# Mutating a nanobody against Elongin-B

The target was Elongin-B from Neoptera: MMDVFLMIRRKKLTIFTDAKDTTTVLELKKMIEGILKVPPPSQMLFNKDSQLMEDEKTLAEYGLTSATAKAQSPAPIGLALRKENGEFEALDLTPYSAPPDLPDVMKSQETNGQEQMDQH

The starting nanobody, numbered sequentially along its chain: QVQLVESGGGLVQAGGSLRLSCAASGFTSRNYEMAWFRRAPGKEREFVAYIYYRTDMTEYTDSVKGRFTISRDHAKNTVSLQMNSLRPEDTAVYYCAKLVLTPQGTKKYWGQGTRVTVSA

This is the structural model for those sequences.
Amino acid sequence: MMDVFLMIRRKKLTIFTDAKDTTTVLELKKMIEGILKVPPPSQMLFNKDSQLMEDEKTLAEYGLTSATAKAQSPAPIGLALRKENGEFEALDLTPYSAPPDLPDVMKSQETNGQEQMDQH
Amino acid sequence: QVQLVESGGGLVQAGGSLRLSCAASGFTSRNYEMAWFRRAPGKEREFVAYIYYRTDMTEYTDSVKGRFTISRDHAKNTVSLQMNSLRPEDTAVYYCAKLVLTPQGTKKYWGQGTRVTVSA
Repeated sequence: MMDVFLMIRRKKLTIFTDAKDTTTVLELKKMIEGILKVPPPSQMLFNKDSQLMEDEKTLAEYGLTSATAKAQSPAPIGLALRKENGEFEALDLTPYSAPPDLPDVMKSQETNGQEQMDQH
Repeated sequence: QVQLVESGGGLVQAGGSLRLSCAASGFTSRNYEMAWFRRAPGKEREFVAYIYYRTDMTEYTDSVKGRFTISRDHAKNTVSLQMNSLRPEDTAVYYCAKLVLTPQGTKKYWGQGTRVTVSA
């Protein structure tokens, strides 16, 4: 088993932690529970390829290895939480992955296509 | 595409039992949860029962606890709702829902519904 170094992101939250490549996703969710007080069934974790990480699988099965998850370059894991209505929120990583460097350039794209998937 | 077909509705006297079944076809992902909802005449659709995919843990709305049981048959890709000790206020159209876990949050897919009528 080899050490893997993780950067768990949700909105403005960042958690840096280490684990083993043989650590299960459920074990990682329990570590997050200790920090955020959110139980594992209310957590979704996504790797960098937007794969939903299943509780019974290991981190290595999702490409998190000592080669890809280094102390100097921790592997990103997206976190989304279950809302009070029982539905999960959308994964939100945009503010951290797109730092501002053109303050005069305003992107007026309204990417709020939230009704695109609401057909009945 | 994904289709949900409910069955098992009908007319039953108060105190009786019915078993609803929901067959799901077109599955291309195992990242989903299943639920039953119902809509009584003149009311909005309400949550009845929920089953977590990963753990088969269940939740119920208070008015049905101890009377209704949600269950899942992984081999047949079906979810069932055993309804015991039925009351006239359980009269509603019952909907099966597939709750898909995505990076955009929970997406809901509805069946066509099956009518349950409980006579006094």

All structures and binding effects here were computed, and none was tested experimentally.

## 1. Asn31→His + Thr102→Ser + Thr106→Ser

Binder Asn31, in CDR1, lay against target Leu52. In CDR3, Thr102 grazed target Met44 and Phe46, while Thr106 leaned on target Glu87 and hydrogen-bonded to the Phe88 backbone. With these mutations, predicted binding improved, and the variant became the template.

His31 additionally reached target Glu54, and Ser106 kept the hydrogen bonds while packing against Phe88 instead. Binder Tyr52 and Leu99 picked up target Pro41 and Glu87, respectively. The broader packing may have helped, though no single mutation could be credited.

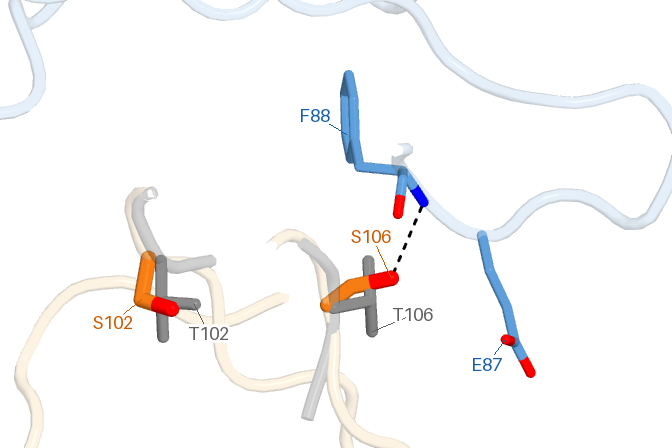
Thr106→Ser and Thr102→Ser near target Glu87 and Phe88, with old side chains gray, new ones orange and target residues blue. In every panel, a dashed line is a polar contact in that particular model; some don't hold up in repeat predictions, and the text doesn't count them.

## 2. Arg30→Lys + Leu101→Phe + Ser102→Phe

CDR1 Arg30 formed a salt bridge with target Glu54, close to the like-charged Lys57. CDR3 Leu101 nestled among target Met44, Leu52 and Phe88, and binder Ser102 brushed Met44 and Phe46. Predicted affinity was sharply down, and the template stayed.

The binder could not be placed reliably. Two added aromatic rings may have overcrowded this hydrophobic patch.

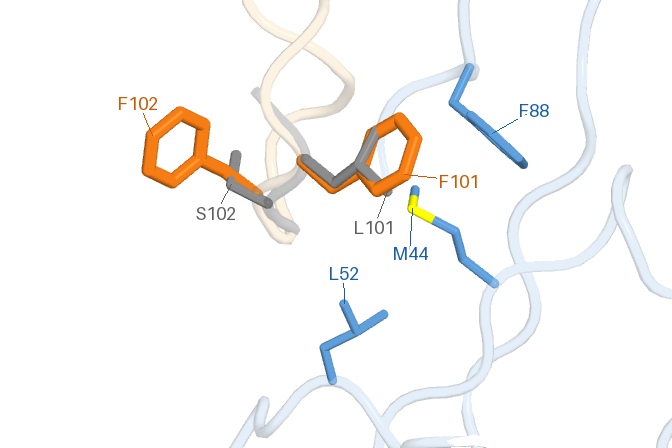
Leu101→Phe and Ser102→Phe with target Met44, Leu52 and Phe88.

## 3. Met57→Leu + Pro103→Tyr

CDR2 Met57 rested on target Pro41. CDR3 Pro103 contacted target Phe46 and shared a backbone hydrogen bond with Leu91. The variant's predicted affinity rose above the template's, and both mutations were carried forward.

Tyr103 retained those interactions and added packing against target Ser50 and Leu91. Binder Leu57 only skimmed Pro41, and Leu101 left target Leu52. Tyrosine's greater reach was a plausible explanation, but it was not tested alone.

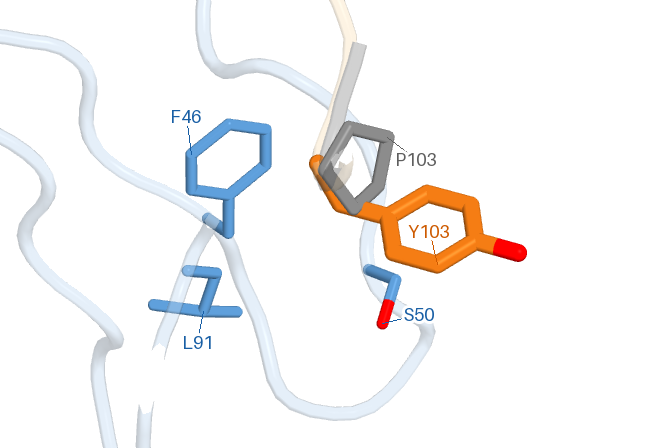
Pro103→Tyr with target Phe46, Ser50 and Leu91.

## 4. Tyr103→Phe + Gln104→Tyr

Binder Tyr103 covered target Phe46, Ser50 and Leu91, while its neighbor Gln104 hardly reached target Ala90. With the pair introduced, computed affinity fell steeply, and neither was kept.

No dependable complex emerged, so contacts could not distinguish the missing hydroxyl from the added bulk next door.

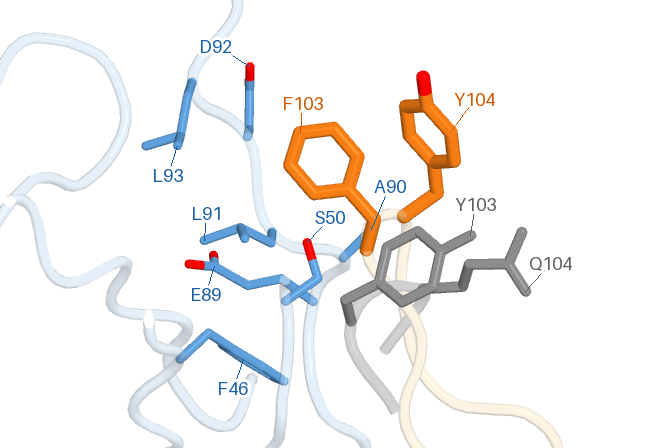
Tyr103→Phe + Gln104→Tyr overlaid on the template's pose, near target Phe46, Ser50, Ala90 and Leu91.

## 5. Glu33→Gly + Thr55→Ser + Tyr103→Pro

CDR1 Glu33 formed a salt bridge with target Arg82, CDR2 Thr55 grazed target Asp55, and Tyr103 covered the target's Phe46 patch. With these mutations, the modeled binder appeared to bind less tightly, so the template stood.

The binder shifted. Ser55 hydrogen-bonded to Asp55, but the salt bridge vanished, Pro103 covered less surface, and binder Tyr50 lost its hydrogen bond to Arg82. Those losses probably outweighed the new contacts.

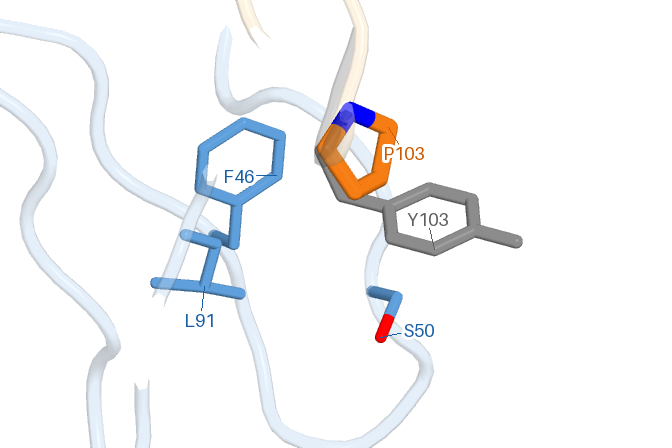
Tyr103→Pro with target Phe46, Ser50 and Leu91.

## 6. Leu101→Trp

Binder Leu101 sat against target Met44 and Phe88. Taken on its own, the mutation was predicted to disfavor binding strongly, and it was dropped.

The model found no convincing placement. An indole was probably too large for a site that accommodated leucine.

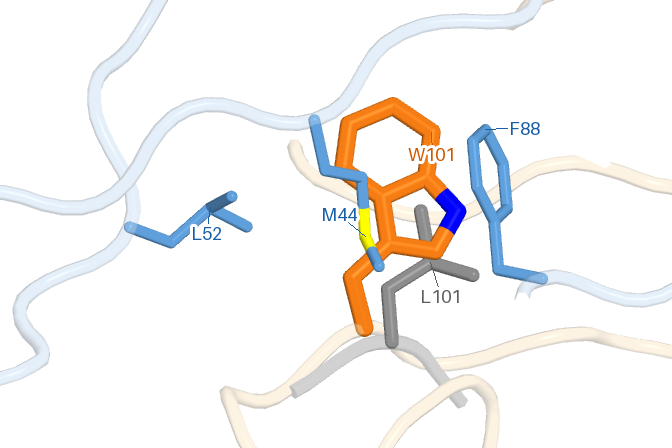
Leu101→Trp with target Met44, Leu52 and Phe88.

## 7. Glu33→Tyr + Gly105→Trp + Ser106→Lys

Binder Glu33 paired with target Arg82. In CDR3, Gly105 skimmed target Met44 and residues 88–90, while Ser106 hydrogen-bonded to target Phe88. For this combination, predicted binding suffered badly, leaving the template unchanged.

The binding geometry was uncertain. Removing a charge partner while crowding a closely approaching backbone could have been responsible.

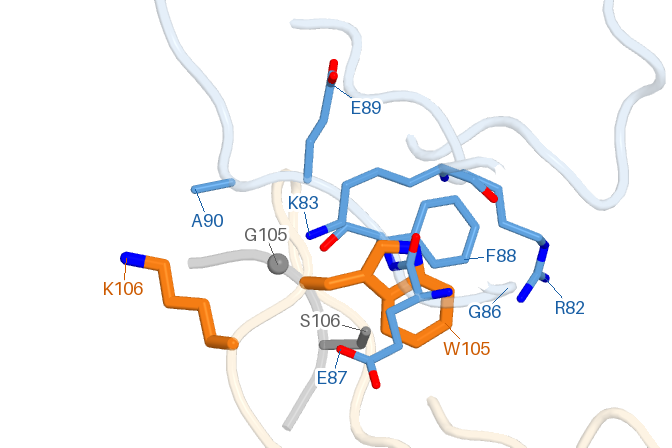
Gly105→Trp and Ser106→Lys overlaid on the template's pose, near target Arg82, Glu87, Phe88 and Glu89.

## 8. Tyr53→Asn + Tyr103→Met + Ser106→Gly

CDR2 Tyr53 lay on target Leu52, Tyr103 covered the target's Phe46 patch, and Ser106 held target Phe88. The affinity estimate was far down, and the variant was set aside.

Asn53 made no lasting contact, Met103 stopped packing against target Leu91, and Gly106 lost both hydrogen bonds to Phe88. Binder Tyr50 also lost its bond to target Arg82. Trimming three side chains apparently weakened several anchors together.

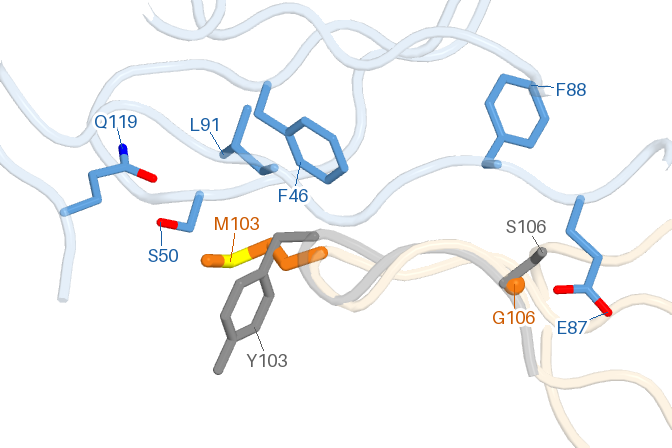
Tyr103→Met and Ser106→Gly with target Phe46, Ser50, Phe88 and Leu91.

## 9. Thr55→Ser

Binder Thr55 made only glancing contact with target Asp55. The variant's expected affinity stayed about level with that of the template, which was retained.

Ser55 had no steady partner, suggesting that threonine's methyl group contributed little at this edge.

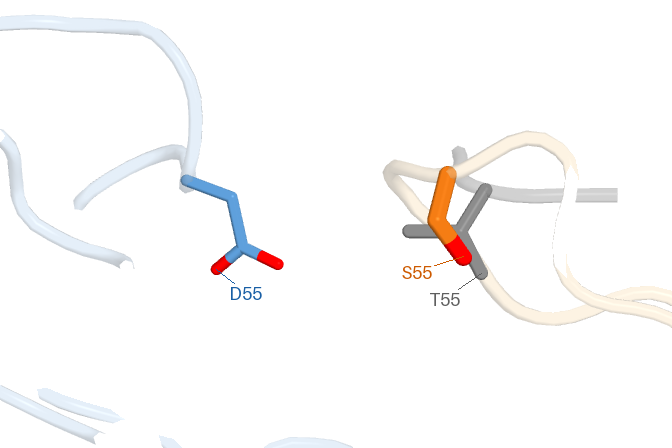
Thr55→Ser beside target Asp55.

## 10. His31→Asn + Tyr52→Leu + Ser102→Thr

Binder His31 touched target Leu52 and Glu54, CDR2 Tyr52 spanned target Pro41 and Arg82, and Ser102 brushed target Met44 and Phe46. With the three mutations introduced, predicted affinity fell, and none was adopted.

Asn31 lost Glu54, the new leucine found no stable contact, and Thr102 brushed the same residues as serine. Reduced coverage at binder positions 31 and 52 seemed the likeliest cost.

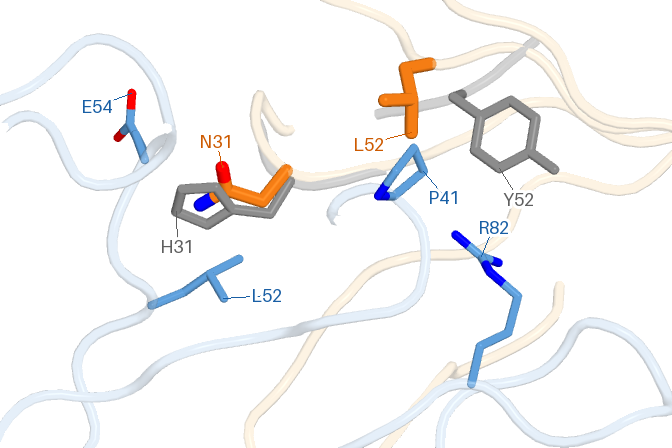
His31→Asn and Tyr52→Leu with target Pro41, Leu52, Glu54 and Arg82.

## 11. Arg30→Lys + His31→Asn

Both CDR1 residues engaged target Glu54, Arg30 by a salt bridge and His31 by packing. With these replacements, the binder was predicted to hold less tightly, and the template remained.

Lys30 had no consistent partner, and Asn31 kept only target Leu52. Positive charge alone apparently did not secure Glu54, perhaps because lysine lacks arginine's reach and forked hydrogen-bonding group.

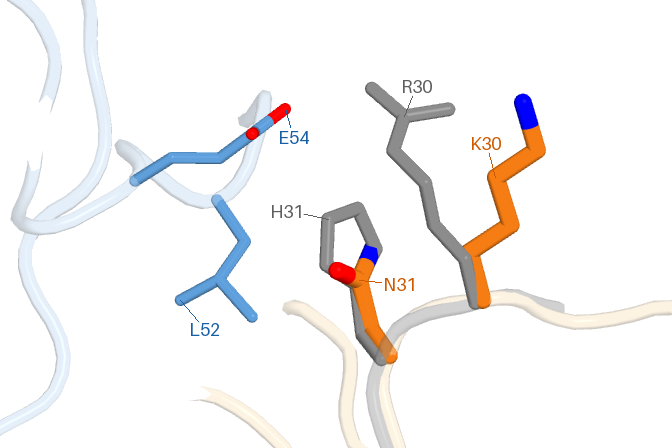
Arg30→Lys + His31→Asn with target Leu52 and Glu54.

## 12. His31→Asn + Tyr52→Leu

Binder His31 contacted target Leu52 and Glu54, and binder Tyr52 lay across target Pro41 and Arg82. Taken on its own, this pair appeared to disfavor binding in the model and was discarded.

Asn31 again missed Glu54, the leucine scarcely reached Arg82, and binder Arg30 lost its salt bridge. The decline in variant 10 therefore probably did not require Ser102→Thr.

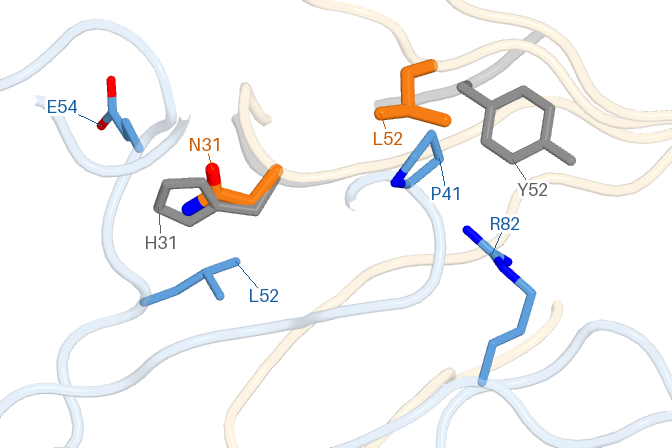
His31→Asn + Tyr52→Leu beside target Pro41, Leu52, Glu54 and Arg82.

## 13. Lys108→Asp

CDR3 Lys108 lay along target Glu87 and formed a salt bridge with it. On reversing this charge, predicted binding suffered severely, so lysine stayed.

No reliable pose was obtained. Repulsion between the new carboxylate and Glu87 was the simplest explanation.

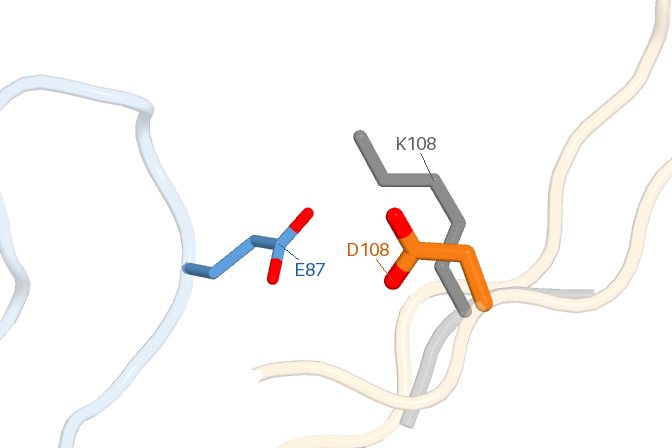
Lys108→Asp overlaid on the template's pose, beside target Glu87.

## 14. His31→Asn + Ser106→Thr

Binder His31 met target Leu52 and Glu54, while Ser106 both packed against and hydrogen-bonded to target Phe88. Computed affinity was down by a wide margin, and the template was kept.

The pose moved, and Asn31 lost Glu54. Thr106 preserved the hydrogen bonds but leaned on target Glu87, which binder Leu99 released. Binder Arg30 lost its salt bridge, and Tyr52 left target Arg82. Other Asn31 reversions had suffered less, hinting that threonine's extra methyl disturbed the fit.

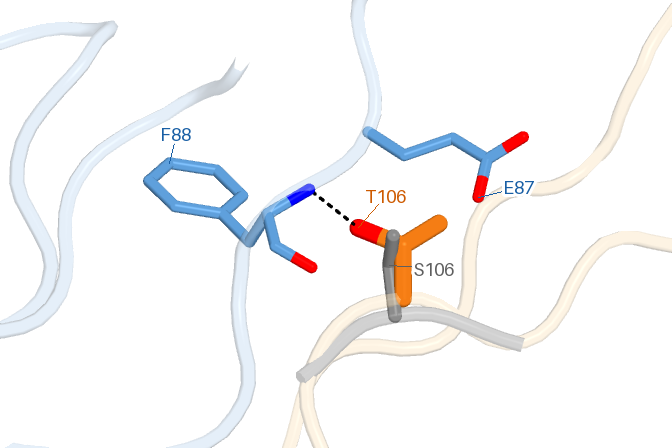
Ser106→Thr with target Glu87 and Phe88.

## 15. Tyr50→Glu + Tyr52→Trp + Arg54→His

In CDR2, Tyr50 hydrogen-bonded to target Arg82, Tyr52 spanned target Pro41 and Arg82, and Arg54 formed salt bridges with target Glu54 and Glu56. The variant's predicted affinity sank below the template's, and it went no further.

Glu50 did not pair with Arg82 despite its charge, Trp52 kept only Pro41, and His54 merely rested on Glu54. Binder Lys108 also lost target Glu87. A weaker hold on Arg82 and Glu87 may have explained the decline.

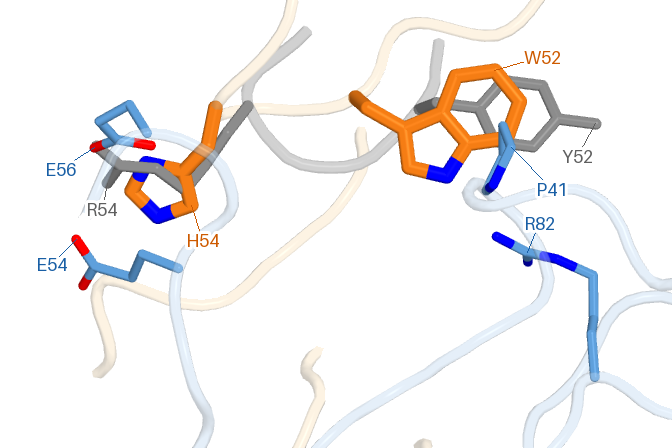
Arg54→His and Tyr52→Trp with target Pro41, Glu54, Glu56 and Arg82.

## 16. Ser102→Ile

Binder Ser102 only brushed target Met44 and Phe46. With isoleucine introduced, modeled affinity fell drastically, and serine was retained.

There was no trustworthy complex to inspect. Serine and threonine had both allowed docking, so the larger, nonpolar side chain may have distorted CDR3.

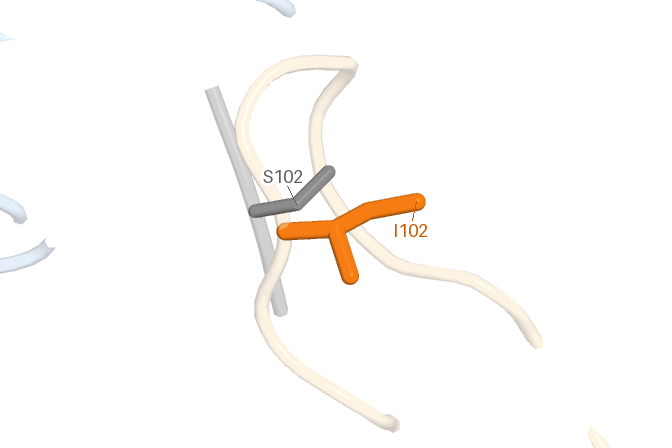
Ser102→Ile, with no target residue close enough to be drawn.

## 17. Arg54→Tyr + Thr55→Arg + Leu101→Tyr

Binder Arg54 paired with target Glu54 and Glu56, Thr55 grazed target Asp55, and Leu101 contacted target Met44 and Phe88. With these mutations, the binder was predicted to bind far less tightly, and the template stood.

Its placement was unresolved. The result matched earlier aromatic substitutions at position 101, although the CDR2 mutations could have contributed.

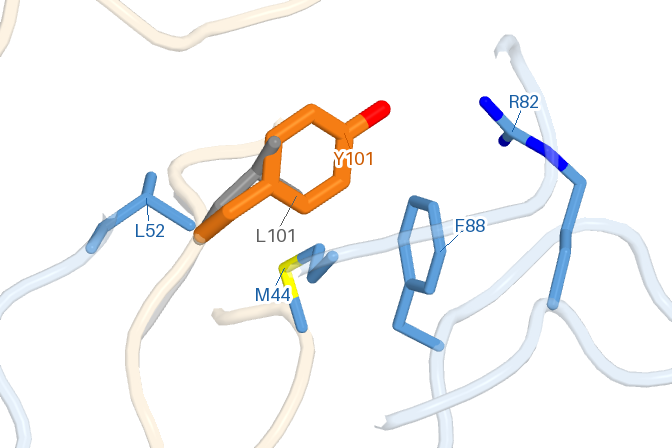
Leu101→Tyr with target Met44, Leu52, Arg82 and Phe88.

## 18. Gln104→Leu

Binder Gln104 lightly touched target Ala90. Taken on its own, the mutation appeared roughly neutral for predicted binding and was not carried forward.

Leu104 made the same marginal contact, probably burying too little surface for hydrophobicity to matter.

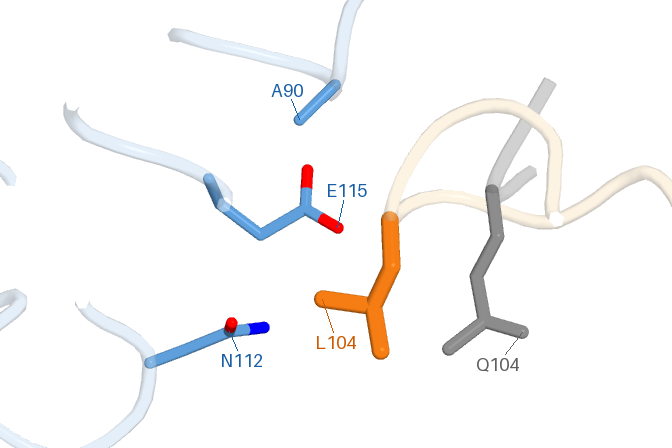
Gln104→Leu with target Ala90, Asn112 and Glu115.

## 19. Arg54→Gly

Binder Arg54 lay against target Glu54 and formed salt bridges with both it and Glu56. On removing this side chain, predicted binding improved, and the variant became the template.

Gly54 only grazed target Asp55, so the contacts did not explain the gain. Glycine may have relaxed the CDR2 turn, and exposed salt bridges often contribute little net energy.

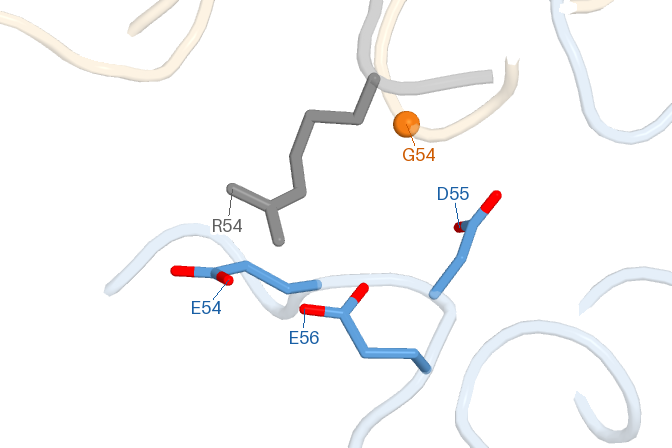
Arg54→Gly with target Glu54, Asp55 and Glu56.

## The final design and what the predictions favored

Variant 19 was the best overall, with predicted binding far better than at the start. It carried Asn31→His + Arg54→Gly + Met57→Leu + Thr102→Ser + Pro103→Tyr + Thr106→Ser.

Its sequence was: QVQLVESGGGLVQAGGSLRLSCAASGFTSRHYEMAWFRRAPGKEREFVAYIYYGTDLTEYTDSVKGRFTISRDHAKNTVSLQMNSLRPEDTAVYYCAKLVLSYQGSKKYWGQGTRVTVSA

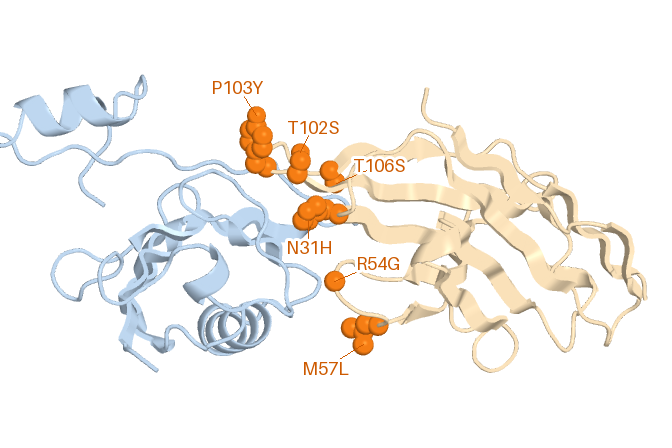
The final complex, with the target pale blue, the binder pale orange and side chains differing from the start as orange spheres.

The predictions favored a CDR3 fastened by backbone hydrogen bonds to target Phe88 and Leu91, with closely sized side chains. That meant leucine at 101 against target Met44 and Phe88, a small residue at 102, tyrosine at 103 across target Phe46, Ser50 and Leu91, and serine at 106. Binder Leu99 and Lys108 covered target Glu87.

In the other loops, they favored Arg30 and His31 at target Glu54, Tyr53 on target Leu52, and acidic Glu33 with aromatic Tyr52 at target Arg82. These preferences, like those at 103 and 106, rested on combined mutations. Single mutations supported glycine at binder position 54 and suggested some latitude at 55 and 104. They argued against a bulky aromatic at 101, a larger hydrophobic residue at 102 and a negative charge at 108.